The binder covers a patch of a bacterial cupin domain-containing protein where the side of a strand runs into a loop, with another proline-bearing loop alongside. No experimental affinity data support what follows: structures and outcomes alike are computed.

Target sequence: MKLKGRSARVLAVIAGISFIPALAQNQSNHAESGHREIVLETAKSWNGTAYTHYPTGQPELTTIKLILAPHTALPWHTHPFPNSVYVLSGTLTLRDRDDGKTLVVHQGQAVGESVDVVHRGESGDEPTVLLITYAGTPGVPTSIPAKGEQAEY

Starting binder, 90 residues: GNVFDEMTPEELEEALEELEELIEELEEVLEEMEENGEDPKTINTVRALLEILEILYEHPGKPFVGNITREVFEYLIRMVKEIIEEARSQ

Predicted starting complex, target first:
Amino acid sequence: MKLKGRSARVLAVIAGISFIPALAQNQSNHAESGHREIVLETAKSWNGTAYTHYPTGQPELTTIKLILAPHTALPWHTHPFPNSVYVLSGTLTLRDRDDGKTLVVHQGQAVGESVDVVHRGESGDEPTVLLITYAGTPGVPTSIPAKGEQAEY
Amino acid sequence: GNVFDEMTPEELEEALEELEELIEELEEVLEEMEENGEDPKTINTVRALLEILEILYEHPGKPFVGNITREVFEYLIRMVKEIIEEARSQ
């Protein structure tokens, strides 16, 4: 850490600014307790289909961490309710089976996933780590394999 | 399918021994990268690789190991070895 050289110059600037009247420092500011950034706010899935409703019955949130080895395609599947996919690490390519649409989601980004549409996620040259939250209900699986496919997880 | 389902018992034993060695080496590399404050994206990649190796080592006969094909497994091992070699060369 190059503290001494930079600290002397920074302290001189701060000392000049800190000479600003104490009255301004005594004014009550409701400082925010943290910084927020909207990572995802959507009423439709990444492929453009609008969400129509949440499931009926008791709500049940499920969050999973999903790890994909490089060069991996997950099985084709559907979700019966809305979910959010956040990319913690790597890159995720989403692919719609029926119309062939794709979307690349990078680290730090999130998307709303499809409901009742057959799709899959694919990793690239690096491992991919996802955090997925489902807005579901007890007794209903979060991921349903397409006919002939293995379970995604 | 799963690469381990294609292996003889002897091949599987050799693969697991190699995985154990790579896990130990990669743990050391990751620890050193964290102590040195290296790039967070790189650290996250190495951590993810370590987690994948640990899953493969602990659950070789299970279909839930992400459907790791032989090609993906070989790519994964090569990537891990290159990372370890680069870290050791410094």

The binder's helix 2 lies across target K65, I67, A69 and P127, while helix 3 meets target P70, H71 and D125. Each design mutates the reference, the best binder so far, which is initially the starting sequence.

## Design 1: positions 47 and 72

R47->E with V72->Q is predicted to outperform the reference. Binder position 47 has no steady target contact either way. On helix 3, valine simply rests against target H71, whereas glutamine keeps that contact and hydrogen-bonds to target T72 and the backbone of P70 and H71. An amide suits a loop's exposed polar groups and plausibly explains the gain, though the mutations are not tested separately. Both carry forward into the new reference.

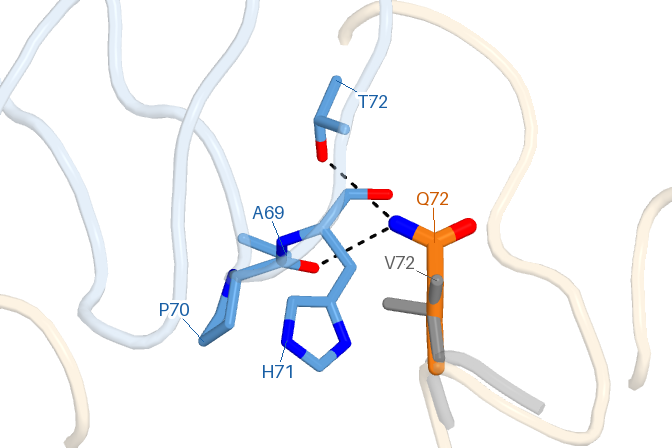
V72->Q beside target P70, H71 and T72, with the old side chain gray, the new one orange and target residues blue. These views use one predicted model apiece and draw its polar contacts as dashes; some don't hold up in repeat predictions, and the text doesn't count them.

## Design 2: positions 52 and 75

I52->M and Y75->Q on the binder: predicted binding falls sharply. In the reference, I52 sits against target I67 and A69, and Y75 lies along target P70, H71 and D125, hydrogen-bonding to the D125 backbone. The variant has no reliable pose. Trading shaped side chains for flexible ones may loosen both helices.

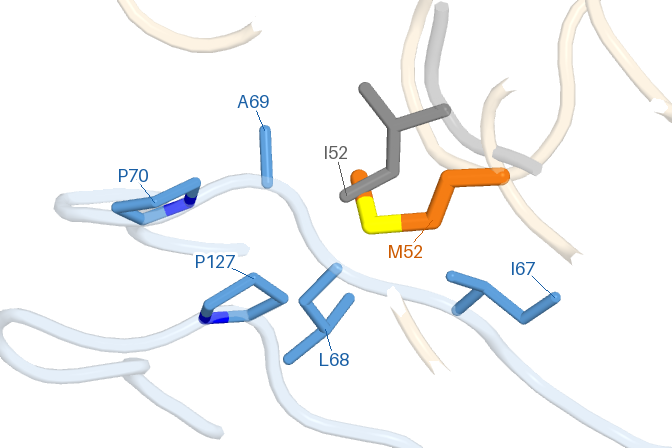
I52->M near target I67, A69 and P127.

## Design 3: positions 65 and 72

Judged against the reference, V65->I with Q72->L confers much weaker predicted binding. Leucine touches target P70, but its hydrocarbon side chain cannot replace glutamine's hydrogen bonds, a likely cost. The binder shifts and its M79 leaves target E126. New contacts from binder I65, I52 and L76 to target L66, P127 and P70, respectively, do not compensate.

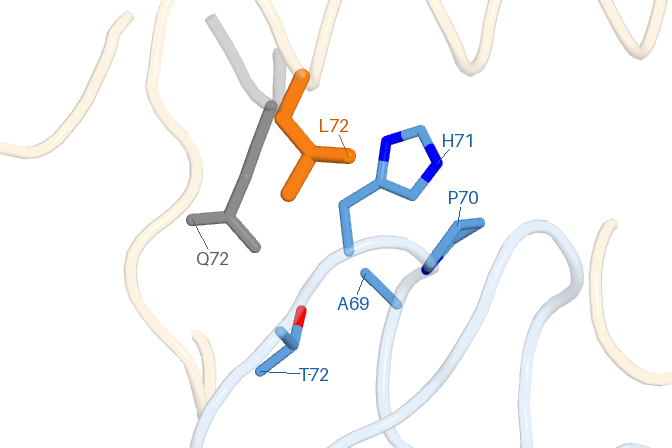
Q72->L beside target P70, H71 and T72.

## Design 4: positions 72 and 75

Q72->Y with Y75->F is predicted to fall far short of the reference, and no dependable pose emerges. Phenylalanine keeps the ring but lacks the hydroxyl that probably bonds to the target's D125 backbone. Tyrosine at binder position 72 may be too bulky to take over from glutamine.

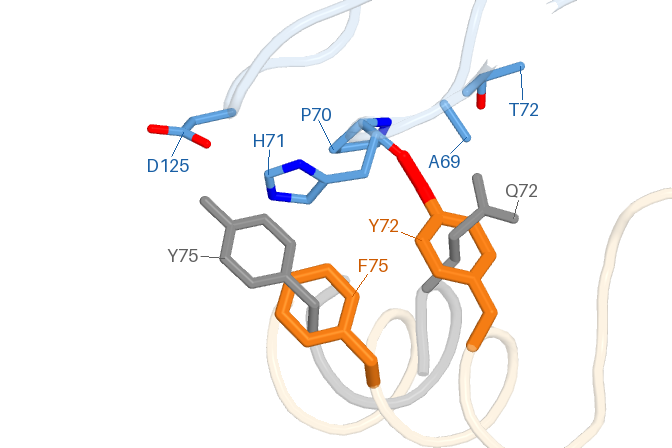
Q72->Y and Y75->F near target P70, H71, T72 and D125.

## Design 5: positions 49 and 75

With L49->M and Y75->M, predicted binding drops steeply. Binder M49 touches target P127 as leucine does, but M75 retains only target H71, losing P70 and the D125 hydrogen bond. In the shifted pose, binder T45 and M79 lose their contacts while I52 reaches target P127. The missing tyrosine is the likelier cause.

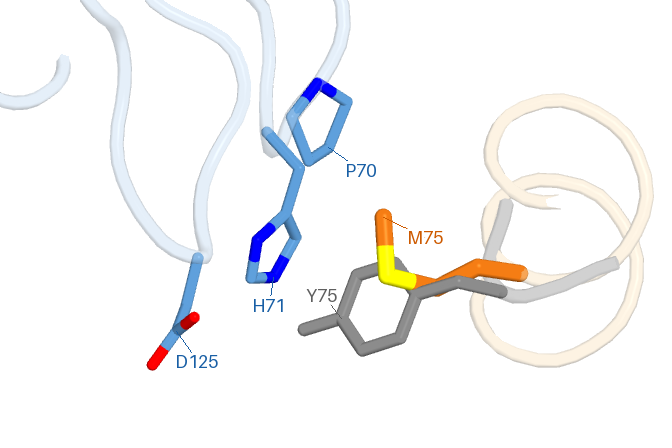
Y75->M beside target P70, H71 and D125.

## Design 6: positions 49 and 72

Relative to the reference, L49->W with Q72->H weakens predicted binding. Tryptophan spreads from target P127 onto P70 and E126, while histidine merely grazes target H71, without glutamine's hydrogen bonds. The binder moves, gaining contacts through its I52, I55 and L76 and losing those of T45 and M79. Extra packing apparently fails to offset the losses.

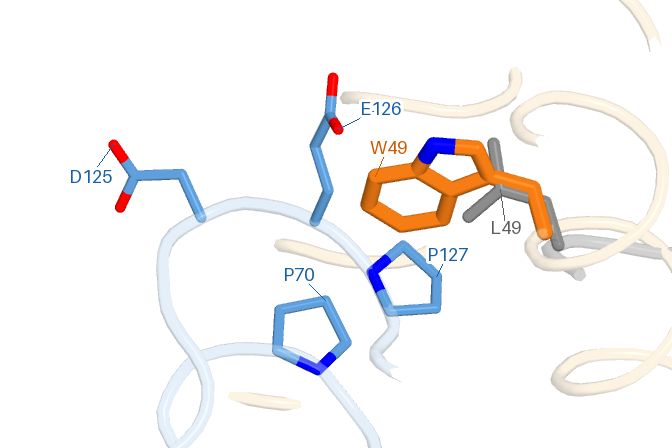
L49->W near target P70, E126 and P127, with the old binder overlaid on the new pose.

## Design 7: positions 48 and 51

A48->F with E51->W is expected to underperform the reference badly. Binder A48 normally fits against target P127, while E51 forms a salt bridge with target K65 and leans on I67. The variant cannot be placed with confidence, perhaps because these large rings crowd helix 2 off the surface.

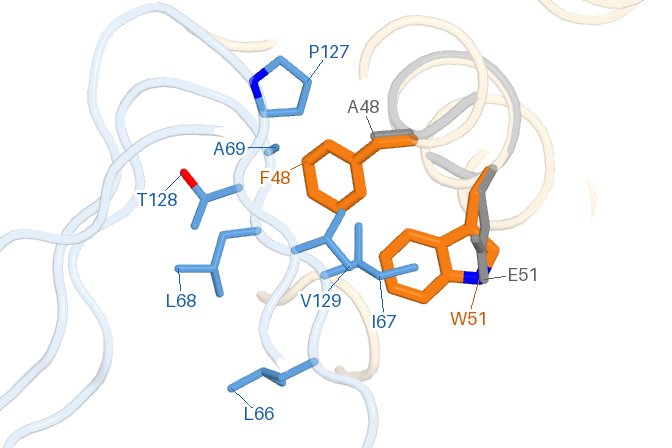
A48->F and E51->W near target I67, P127 and V129, with the variant overlaid on the earlier pose.

## Design 8: positions 72 and 75

Q72->S and Y75->R on the binder: predicted binding is far lower, and the pose is uncertain. Serine is probably too short to span the target's P70 to T72 loop. Arginine might seem a natural partner for target D125, but the reference bonds to that residue's backbone, so charge pairing need not help.

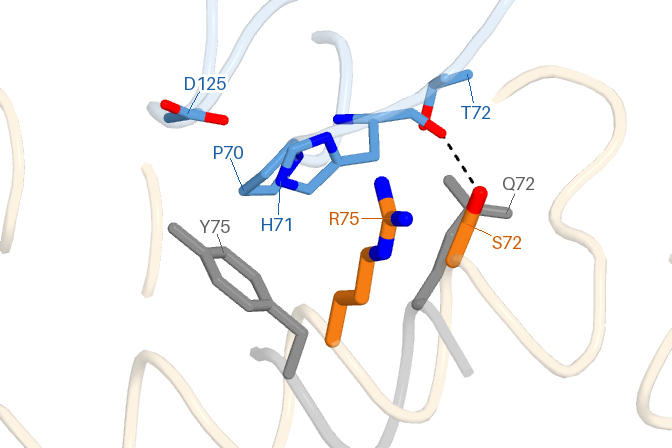
Q72->S and Y75->R near target P70, H71, T72 and D125.

## Design 9: positions 65 and 72

Measured against the reference in the model, V65->S with Q72->T diminishes binding. The pose shifts, and binder S65 gains a hydrogen bond to the target's A151 backbone. The new threonine only brushes target A69, P70 and H71, suggesting that polarity without glutamine's reach is insufficient.

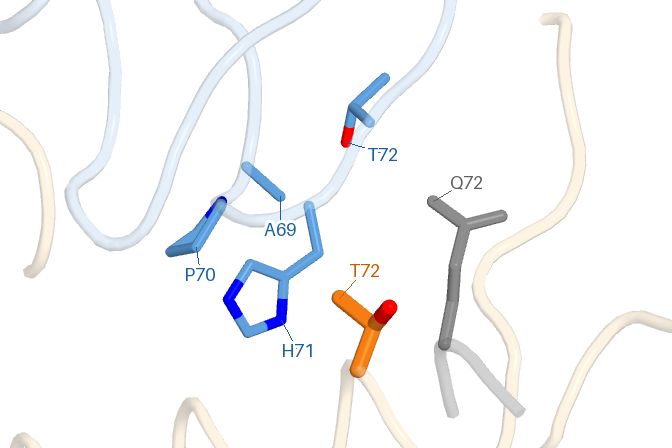
Q72->T beside target A69, P70, H71 and T72.

## Design 10: positions 45 and 51

T45->V with E51->Q is predicted to roughly match the reference. Valine, similar in shape to threonine, keeps the contact with target P127. Glutamine still rests on target I67 but gives up the K65 salt bridge, which therefore seems dispensable unless valine masks its loss. Neither mutation is kept.

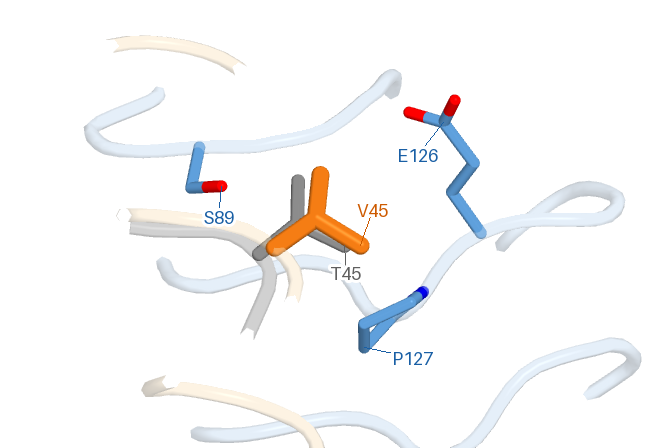
T45->V near target S89, E126 and P127.

## Design 11: positions 49 and 52

With L49->I and I52->M, predicted binding falls heavily. Binder I49 still meets target P127, but M52 leaves target I67 to lie across L68, A69, P70 and P127. The binder slides: its N44 hydrogen-bonds to the target's L88 backbone, while its T45, A48 and M79 lose their contacts. Methionine also features in design 2, hinting that isoleucine's compact shape helps seat helix 2.

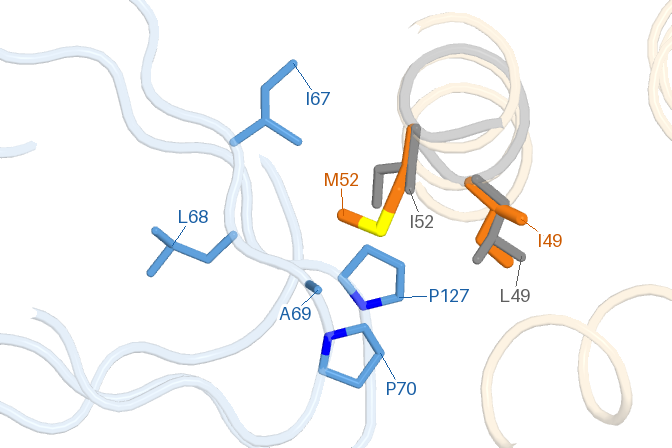
I52->M and L49->I near target I67, P70 and P127, with the old binder overlaid on the new pose.

## Design 12: positions 51 and 65

Compared with the reference, E51->F with V65->I confers weaker predicted binding. Phenylalanine keeps the contact with target I67 but loses the salt bridge, binder I65 finds no steady partner, and the pose shifts. Since design 10 tolerates losing that bridge, the ring's bulk or the loop mutation is a likelier explanation.

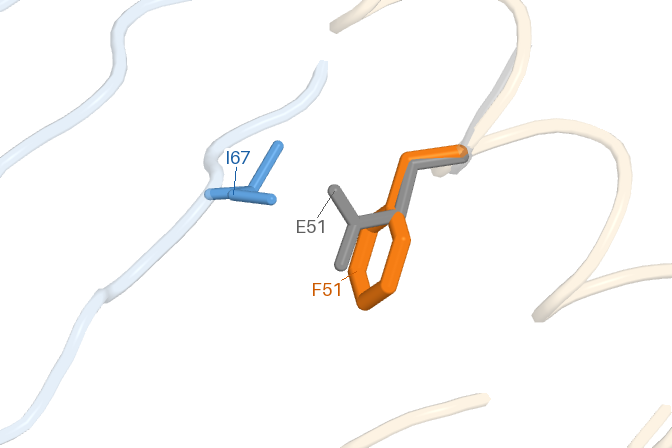
E51->F beside target I67, with the old binder overlaid on the new pose.

## Design 13: positions 5 and 38

D5->N with E38->A is predicted to outperform the reference. Both positions lie in binder loops and have no steady target contact before or after. Each mutation removes a negative charge, which could matter at a distance, but the contacts do not explain the gain. Both carry forward into the new reference.

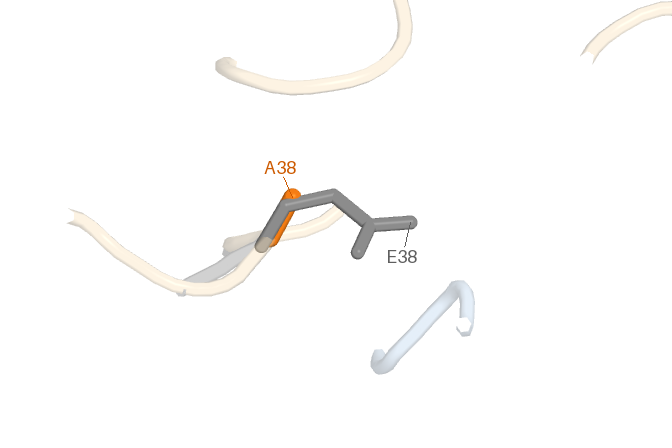
E38->A, with the old binder overlaid on the new pose and no target residue close enough to draw.

## Design 14: positions 36 and 37

N36->T and G37->V on the binder: predicted binding is essentially flat. These residues, at the end of helix 1 and in the following loop, make no lasting target contact in either form, consistent with the neutral result. The reference stays.

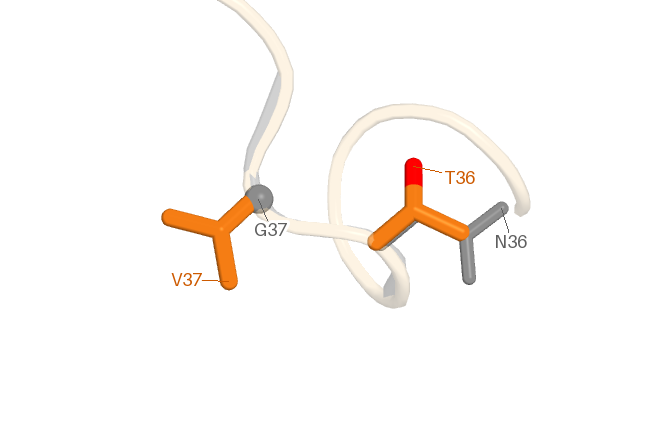
N36->T and G37->V, with the old binder overlaid on the new pose and no target residue close enough to draw.

## Design 15: positions 3 and 68

Judged against the reference, V3->L with I68->F reduces predicted binding. Binder position 3 has no steady contact, and position 68 only skims target A69 with either side chain. The pose shifts, bringing binder V65 against target E152, but the contacts offer no clear reason for the loss.

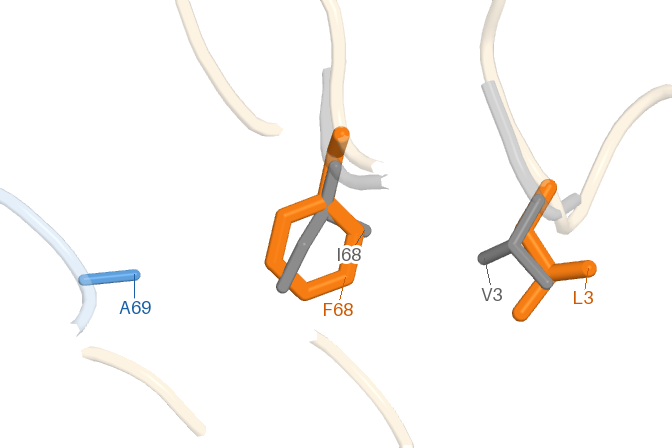
I68->F and V3->L, with target A69.

## Design 16: positions 48 and 52

A48->S with I52->E is predicted to trail the reference by a wide margin, without a trustworthy pose. Both replace nonpolar side chains facing target P127, I67 and A69. Burying glutamate there would strip away its water without supplying a countercharge, a plausible penalty.

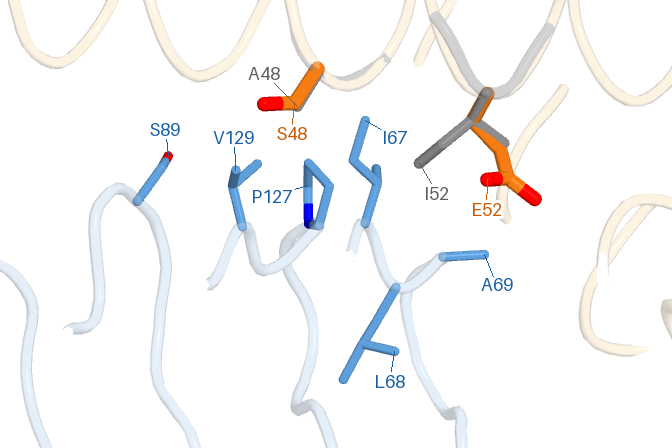
I52->E and A48->S near target I67, A69 and P127, with the variant overlaid on the earlier pose.

## Design 17: positions 51 and 72

With E51->R and Q72->W, predicted binding drops sharply and the placement is unresolved. Arginine puts a positive charge where glutamate pairs with target K65. Tryptophan probably cannot reproduce glutamine's hydrogen bonds along the target loop. Either could be responsible.

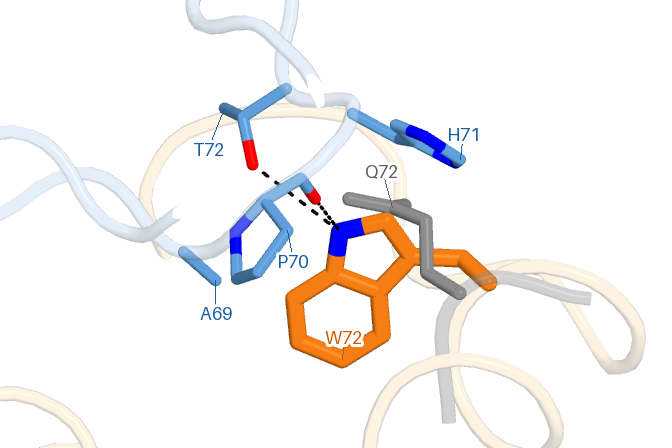
Q72->W beside target P70, H71 and T72.

## What the target wants

The best binder is design 13, carrying D5->N, E38->A, R47->E and V72->Q. It has a confidently modelled interface and is predicted to bind far better than the starting sequence.

Final binder: GNVFNEMTPEELEEALEELEELIEELEEVLEEMEENGADPKTINTVEALLEILEILYEHPGKPFVGNITREQFEYLIRMVKEIIEEARSQ

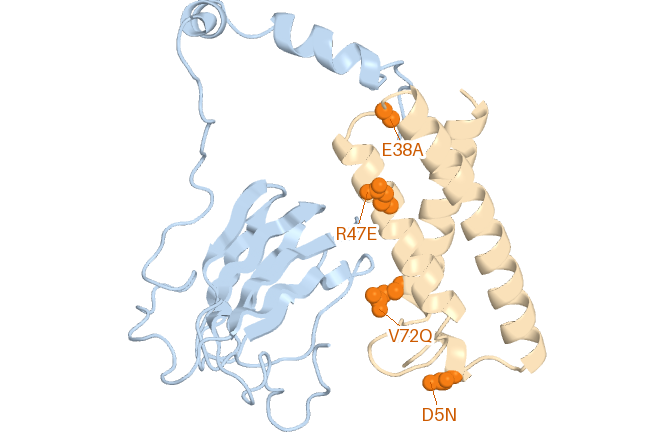
The whole final complex, with the target pale blue, the binder pale orange and side chains that differ from the start as orange spheres.

On the binder's helix 3, the predictions favor glutamine at 72, with the reach to hydrogen-bond along target P70, H71 and T72, and tyrosine at 75, combining a ring for packing with a bond to the target's D125 backbone. Every design replacing Q72 or Y75 fares worse, although each carries a second mutation. Binder M79 adds contact with target E126 and P127.

On helix 2, they favor a close, largely nonpolar fit: threonine or valine at 45, alanine at 48 and leucine at 49 around target P127, and isoleucine at 52 against target I67 and A69. Binder position 51 appears to accept glutamate or glutamine, and binder K41 rests against target Q107.

The predictions argue against large rings at binder positions 48, 51 and 72, methionine or glutamate at 52, and a positive charge facing target K65. They also caution against chasing new contacts at the expense of the existing fit, since every design that shifts the pose is predicted to bind less well.